# Redesigning a nanobody against a Hymenobacter STAS/SEC14 domain-containing protein

Target sequence: MLLSATQFSTGGTCAIHYEESAQWLHATWSGWIGHEEALQGAAGYLDQVEAHPSAFLLNNNLALRGPWFNSVDWLRHAWLPQAQRLGLRYIAHVVQADKGSDILSLTQAERMNGLLELQLFHDLAEAQDWLRSCQQQPSTPSGAASLTCRQDS

Starting nanobody, numbered sequentially along its chain: QVQLVESGGGLVQAGGSLKVSCAASGRTFSTAIMAWFRQAPGKEREFVSGINRDGDTFYADSVKGRFTISRDNTKNTVSLQMDSLKPEDTAVYYCAAIEMRYLSPSYIRPKFYWGQGTQVTVSS

Backbone model:
């Protein structure tokens, strides 16, 4: 279900879907996104998760161009506390690891480690599988792969 | 086991130019993303510029067109040429190497290696 779609004057877009069968929000960034556009899209997520709660966010940067955020300062000190109060606990970041726009995603993973569960992927299907494993939290022991979700860290 | 050493910082007048360099020792970083970050007093470290193994370059909006990153794999160095410097560019500049650690074919745990930093001061 499409919750919001923002088309920026720069030509870039941020679309937020609620994935009903998967029970997570899916943010898709496309085209040129600079810092101001990134702020608008991230604030838009806060509005959507308030109306459609989920502990799980799939953030999809595969079609992202441009620098996105120019630092993690606002995300760490303003956005994240609000998102956590609204129930966010797990983020799968799908990144283009060899692109400049994704260097900040790599920095976010380093800086946010231990604040919530954030994991980087460059394949959408593996990101989705990880989020599903997080939803199925271990109530029975599993011999599962190295991608087993952790609740805290 | 891995060391990054920055050099070339200093004091420069606004509008001037400066080049900072980073020498890597220990393991080869020819496959790592090499990057420059900076940290002004009271602020968090922010991305400045990066260069991947294929030579593709990336720049923060605030420095695009003024700064040029380059790498020399034979000397195992990365450099940042900074032109048209502004007082806002005053910061400690850190060299970083970002090793992509894969736990599965696409599950990424990046590992950052950091230099000690070099001070760049731009006076008005």
């Amino acid at each position: 279900m499409l919750l919001s779609a923002t088309q920026f004057s720069t030509g870039g877009t941020c679309a937020i879907h609620y994935e009903e069968s998967a029970q997570w929000l899916h943010a898709t960034w496309s085209g040129w996104i600079g810092h101001e556009e990134a702020l608008q899209g991230a604030a838009g997520y806060l509005d959507q998760v308030e109306a459609h709660p989920s502990a799980f966010l799939l953030n999809n940067n595969l079609a992202l161009r441009g620098p996105w955020f120019n630092s993690v300062d606002w995300l760490r000190h303003a956005w994240l506390p609000q998102a956590q109060r609204l129930g966010l606990r797990y983020i799968a970041h799908v990144v283009q690891a060899d692109k400049g726009s994704d260097i900040l995603s790599l920095t976010q993973a380093e800086r946010m480690n231990g604040l919530l569960e954030l994991q980087l992927f460059h394949d959408l299907a593996e990101a989705q599988d990880w989020l599903r494993s997080c939803q199925q939290q271990p109530s029975t022991p599993s011999g599962a792969a190295s991608l087993t979700c952790r609740q805290d860290s | 086991q891995v060391q990054l050493v920055e050099s070339g910082g200093g004091l420069v007048q606004a509008g001037g130019s400066l080049k900072v360099s980073c020498a890597a020792s220990g393991r080869t970083f020819s496959t790592a993303i090499m990057a420059w970050f900076r940290q002004a007093p009271g602020k968090e470290r922010e991305f400045v510029s990066g260069i991947n193994r294929d030579g593709d370059t990336f720049y923060a909006d605030s420095v695009k067109g003024r700064f040029t990153i380059s790498r020399d794999n034979t000397k195992n160095t990365v450099s940042l040429q900074m032109d048209s410097l502004k007082p806002e560019d005053t910061a400690v500049y850190y060299c970083a190497a970002i090793e992509m650690r894969y736990l599965s074919p696409s599950y990424i745990r990046p590992k950052f290696y950091w230099g000690q930093g070099t001070q760049v001061t731009v006076s008005s």

The structures and binding effects described here, however plausible, are computed rather than measured.

## N52K and S106N

Problem: In the starting nanobody, our first parent, Asn52 in CDR2 hydrogen-bonds to the backbone of target Asp98. Ser106 in CDR3 pairs backbones with target His122 and hydrogen-bonds to Glu126. Would N52K and S106N improve the binder?

Solution: Probably not; the candidate looks worse, and the parent stays. No reliable pose emerges, but longer side chains may disturb these close polar contacts.

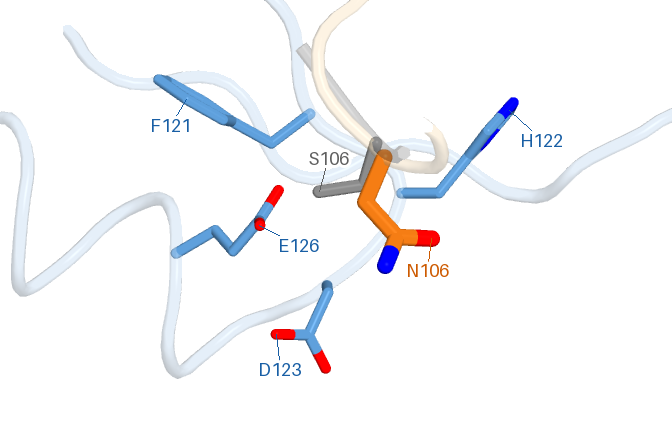
S106N near target His122, Asp123 and Glu126, with the old side chain gray, the new one orange and target residues blue. These views use one predicted model apiece and draw its polar contacts as dashes; the discussion ignores those that don't recur across predictions.

## P105K and I108M

Problem: In CDR3, the Pro105 backbone hydrogen-bonds to target His122, while Ile108 pairs backbones with target Leu120 and rests against Phe121 and His122. What do P105K and I108M mean for binding?

Solution: Greatly reduced predicted binding, so both are dropped. The pose is uncertain; two more flexible residues might loosen the loop's pairing with the target strand.

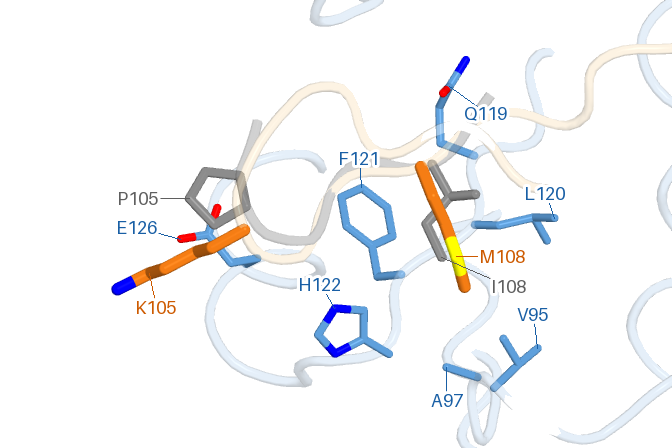
P105K and I108M beside target Leu120, Phe121 and His122.

## Y107H and R109K

Problem: In CDR3, Tyr107 hydrogen-bonds to target Gln119 and touches Phe121 and Leu147, while Arg109 grazes target Asn113 and Gln119. Do Y107H and R109K strengthen or weaken the complex?

Solution: They are predicted to strengthen it, and this candidate becomes the parent. Binder His107 keeps the Gln119 and Phe121 contacts but loses Leu147, and binder Lys109 only brushes Gln119. A smaller polar ring apparently suffices, though the contacts do not explain the gain.

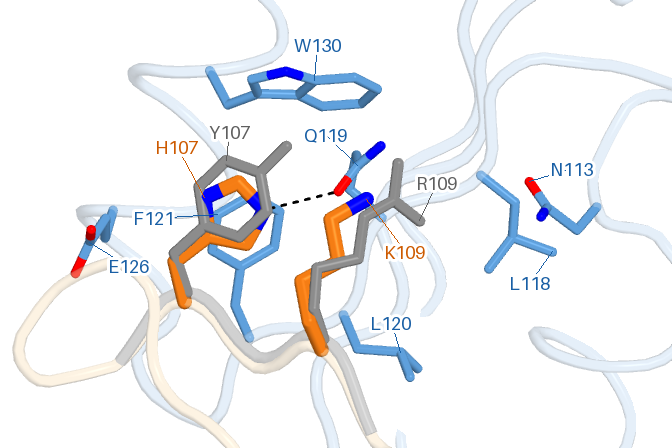
Y107H and R109K near target Asn113, Gln119 and Phe121.

## R53K and I108V

Problem: Arg53 in CDR2 forms a salt bridge with target Asp98, and binder Ile108 lies along target Leu120 to His122. Would R53K and I108V make a better binder?

Solution: Probably, yes, and both carry forward. Binder Lys53 gives up the salt bridge, while Val108 keeps its backbone bond and packing with target Leu120. Compact, strand-favoring valine may suit this pairing, but either change could be responsible.

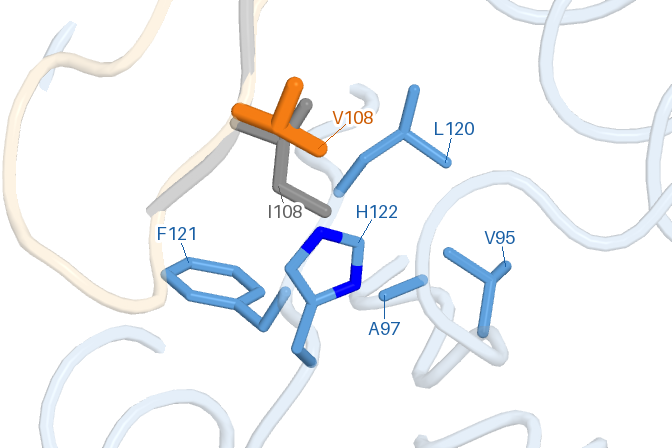
I108V beside target Leu120, Phe121 and His122.

## S104L and F112W

Problem: In CDR3, Ser104 hydrogen-bonds to target Glu126, and Phe112 sits against target Leu106, Thr107 and Glu110. How do S104L and F112W affect binding?

Solution: Predicted binding falls sharply, so the parent stays. Binder Leu104 touches target Glu126 without a hydrogen bond, the tryptophan keeps the old ring's neighbors, and the pose shifts. The lost hydroxyl, the bulkier ring or both may be costly.

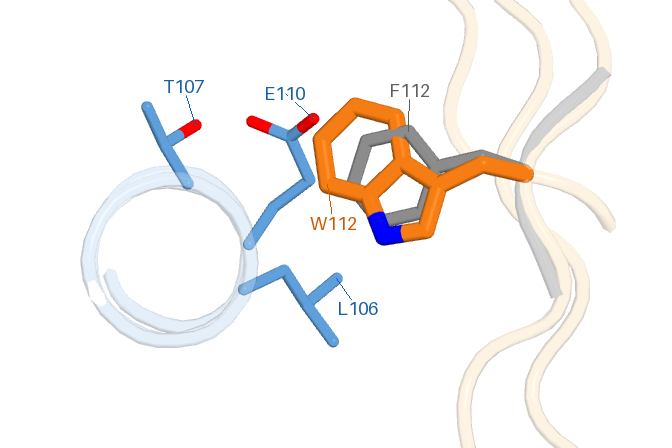
F112W near target Leu106, Thr107 and Glu110, with the parent overlaid on the candidate's pose.

## S106K and V108Y

Problem: Binder Ser106 hydrogen-bonds to target Glu126 and the backbones of His122 and Asp123; binder Val108 pairs with target Leu120. Do S106K and V108Y tighten or loosen the complex?

Solution: They loosen it in the prediction, and neither is kept. Binder Lys106 forms a salt bridge with target Asp123, and binder Tyr108 packs widely and hydrogen-bonds to target Asp102. However, the serine's bond to Glu126 disappears and the nanobody moves, suggesting that the added bulk compromises the overall fit.

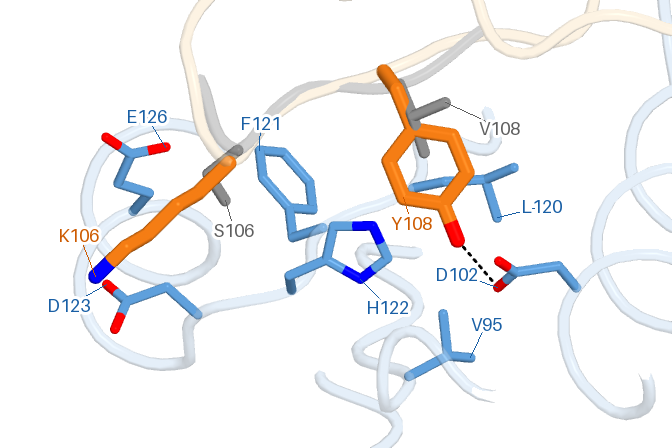
S106K and V108Y among target Asp102, Leu120, Asp123 and Glu126.

## Y102H and F112E

Problem: Tyr102 in CDR3 both packs against and hydrogen-bonds to target His122. Binder Phe112 covers target Leu106, Thr107 and Glu110. Would Y102H and F112E help?

Solution: Probably not; the candidate looks far worse and is set aside. Binder His102 scarcely reaches target His122. Binder Glu112 gains a salt bridge with target Arg111 but packs only against Thr107. One charge pair probably cannot replace the packing of two aromatic rings.

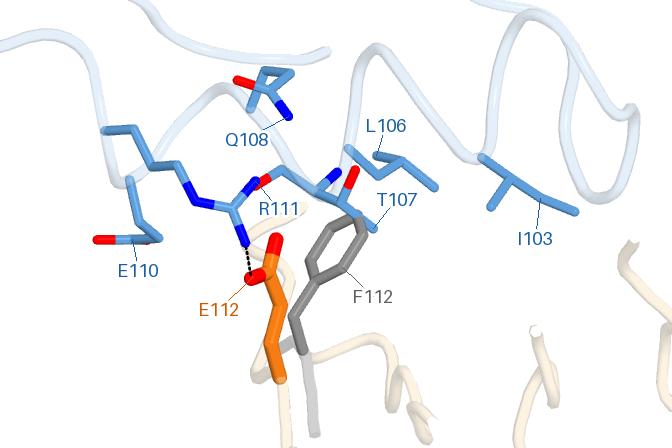
F112E near target Leu106, Thr107, Glu110 and Arg111.

## N52W and Y102H

Problem: Binder Asn52 now only skims target Asp98, while binder Tyr102 holds target His122. What is the binding consequence of N52W with Y102H?

Solution: Much weaker binding is predicted, and the parent stands. Without a dependable pose, crowding by tryptophan and loss of the tyrosine's hydrogen bond are only possibilities.

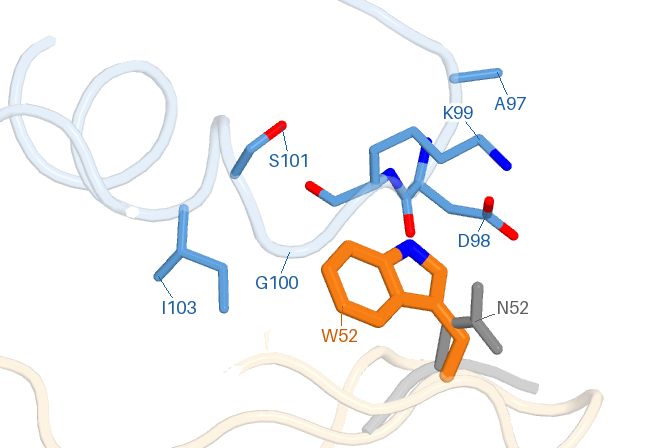
N52W near target Asp98, Lys99 and Gly100, with the candidate overlaid on the parent's pose.

## F58E and S106I

Problem: Phe58 in CDR2 leans on target Lys99 and Gly100, and binder Ser106 bonds with target His122, Asp123 and Glu126. Do F58E and S106I strengthen or weaken the complex?

Solution: They are expected to weaken it greatly, so the pair is discarded. The nanobody cannot be placed reliably. Isoleucine may fit poorly in the serine's polar niche, though this candidate cannot separate the two changes.

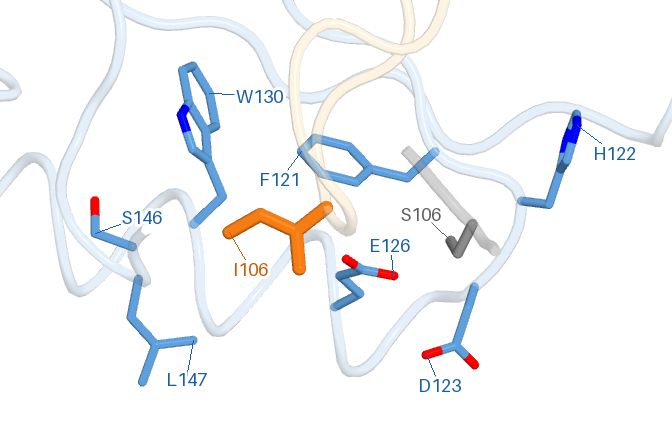
S106I near target His122, Asp123 and Glu126, with the candidate overlaid on the parent's pose.

## N52A and Y102Q

Problem: Binder Asn52 lightly contacts target Asp98, and binder Tyr102 offers a ring and a hydrogen bond to target His122. Would N52A and Y102Q improve on the parent?

Solution: Probably not; this looks far worse, and neither carries forward. No convincing pose emerges. Glutamine may be a poor substitute for the ring, and alanine removes a polar group.

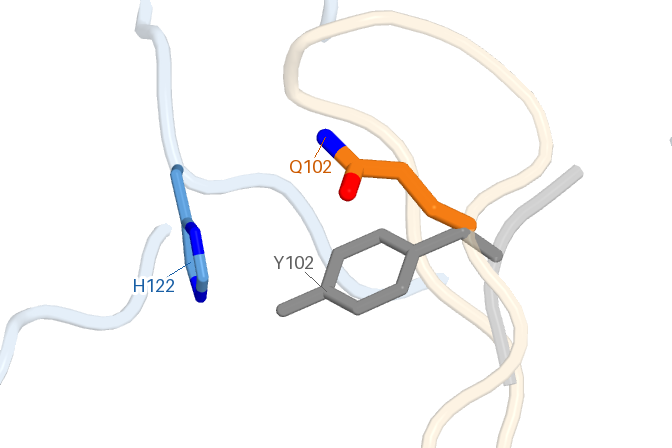
Y102Q beside target His122.

## F58E and M100W

Problem: Binder Phe58 rests on target Lys99 and Gly100, while Met100 in CDR3 touches target Leu106. What happens to binding with F58E and M100W?

Solution: Predicted binding is greatly enhanced, making this the parent. Binder Glu58 forms a salt bridge with target Lys99 and hydrogen-bonds to Ser101 and the Gly66 backbone. Binder Trp100 nestles among target Val95, Ala97, Ile103 and His122, and hydrogen-bonds to the Ala97 backbone.

Matching a charge and covering a largely hydrophobic patch plausibly both help. F58E fared badly alongside S106I, so its companion change seems to matter.

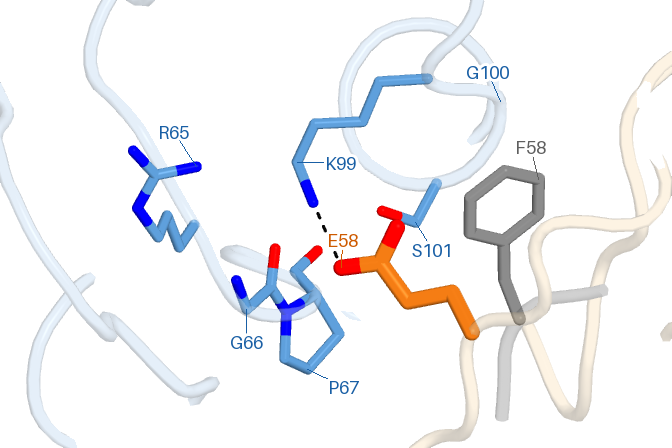
F58E among target Gly66, Lys99 and Ser101.

## Y59F and P110K

Problem: Tyr59 in CDR2 grazes target Pro67, and Pro110 in CDR3 sits against target Thr107 and Leu120. Do Y59F and P110K make the complex stronger or weaker?

Solution: Much weaker, by prediction, so the parent remains. The pose is unresolved, but a flexible, charged lysine may be unwelcome where compact proline packs.

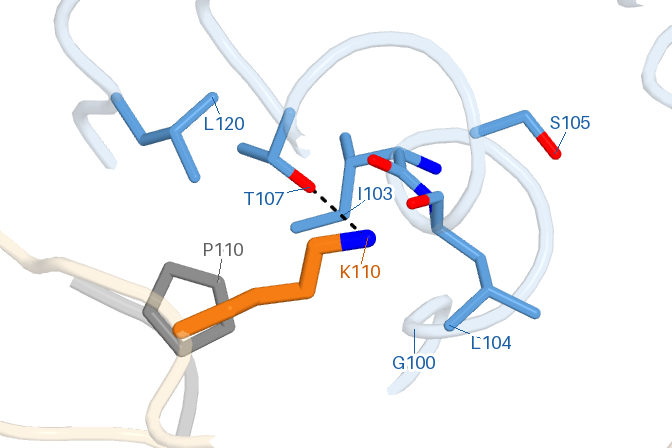
P110K near target Ile103, Thr107 and Leu120.

## Y102W and S104T

Problem: Binder Tyr102 and Ser104 hydrogen-bond to target His122 and Glu126, respectively. Would Y102W and S104T make the binder better?

Solution: Probably not; the candidate looks far worse and is dropped. Binder Thr104 preserves its bond, but Trp102 hardly meets target His122, and binder Ser106 loses a hydrogen bond to target Asp123. Replacing the tyrosine seems the likelier cause.

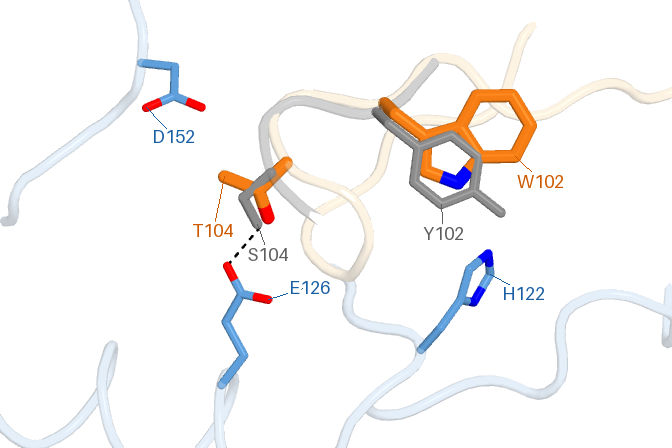
Y102W and S104T beside target His122 and Glu126.

## S104T and P105N

Problem: Binder Ser104 hydrogen-bonds to target Glu126, which binder Pro105 only brushes. How does binding respond to S104T and P105N?

Solution: Predicted binding is essentially unaltered, and the parent is retained. Threonine keeps the hydrogen bond, and asparagine stays peripheral. Either hydroxyl residue appears to serve, which points further toward Y102W as the previous candidate's problem.

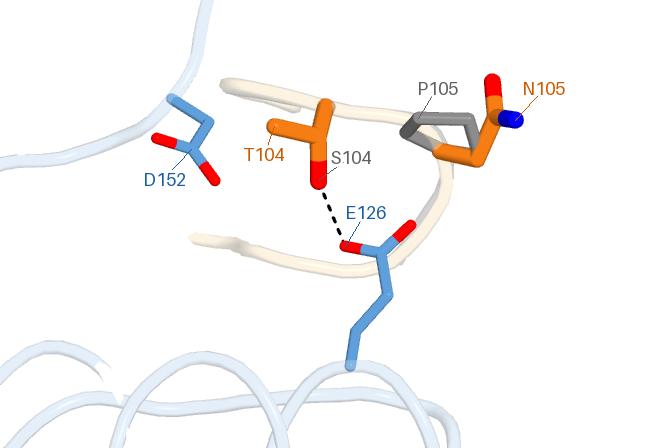
S104T and P105N near target Glu126 and Asp152.

## E58L and P105I

Problem: Binder Glu58 bonds with target Gly66, Lys99 and Ser101, while binder Pro105 skims target Glu126. Do E58L and P105I strengthen or weaken the complex?

Solution: They weaken the modelled complex severely, and neither is kept. The pose shifts, with binder Leu58 against target Asn70, Ile103 and Leu104, and binder Ile105 making no lasting contact. Losing the glutamate's polar network probably removes an anchor.

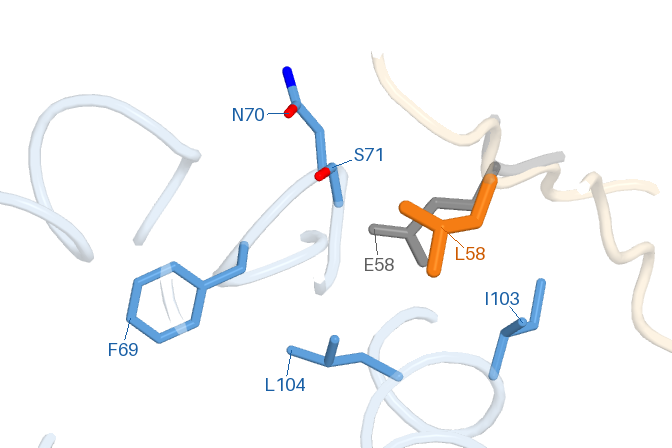
E58L near target Asn70, Ile103 and Leu104, with the parent overlaid on the candidate's pose.

## What this target wants from a binder

The best design combines R53K, F58E, M100W, Y107H, I108V and R109K. It is predicted to bind far better than the starting nanobody, with a confidently modelled interface.

Final sequence: QVQLVESGGGLVQAGGSLKVSCAASGRTFSTAIMAWFRQAPGKEREFVSGINKDGDTEYADSVKGRFTISRDNTKNTVSLQMDSLKPEDTAVYYCAAIEWRYLSPSHVKPKFYWGQGTQVTVSS

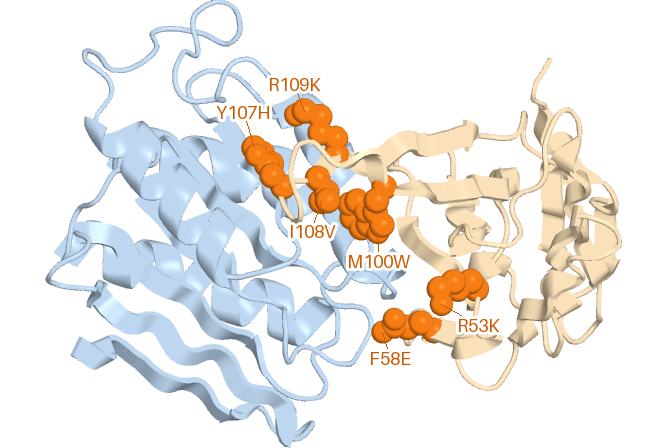
The final complex, with the target pale blue, the binder pale orange and side chains that differ from the start as orange spheres.

The predictions favor a CDR3 that follows target Gln119 to His122, paired backbone to backbone through binder Ser106 and Val108. Modest side chains suit this stretch of the binder: a hydroxyl at 104 and serine at 106 for target Glu126, histidine at 107 for target Gln119, valine at 108 and proline at 110.

On either side, they favor binder aromatics: Trp100 on the patch around target Val95 and Ile103, Tyr102 at target His122, and Phe112 on the target helix bearing Ile103, Leu104 and Thr107. Framework Phe37 and Phe47 add packing against target Leu104. In CDR2, they favor Glu58 opposite target Lys99, and Asn52 by the backbone of target Asp98.

They argue against hydrophobic replacements for binder Glu58, Ser104 or Ser106, and against replacing Asn52, Tyr102, Pro110 or Phe112, although paired changes leave individual blame uncertain. A new salt bridge does not appear worth sacrificing the existing fit of CDR3.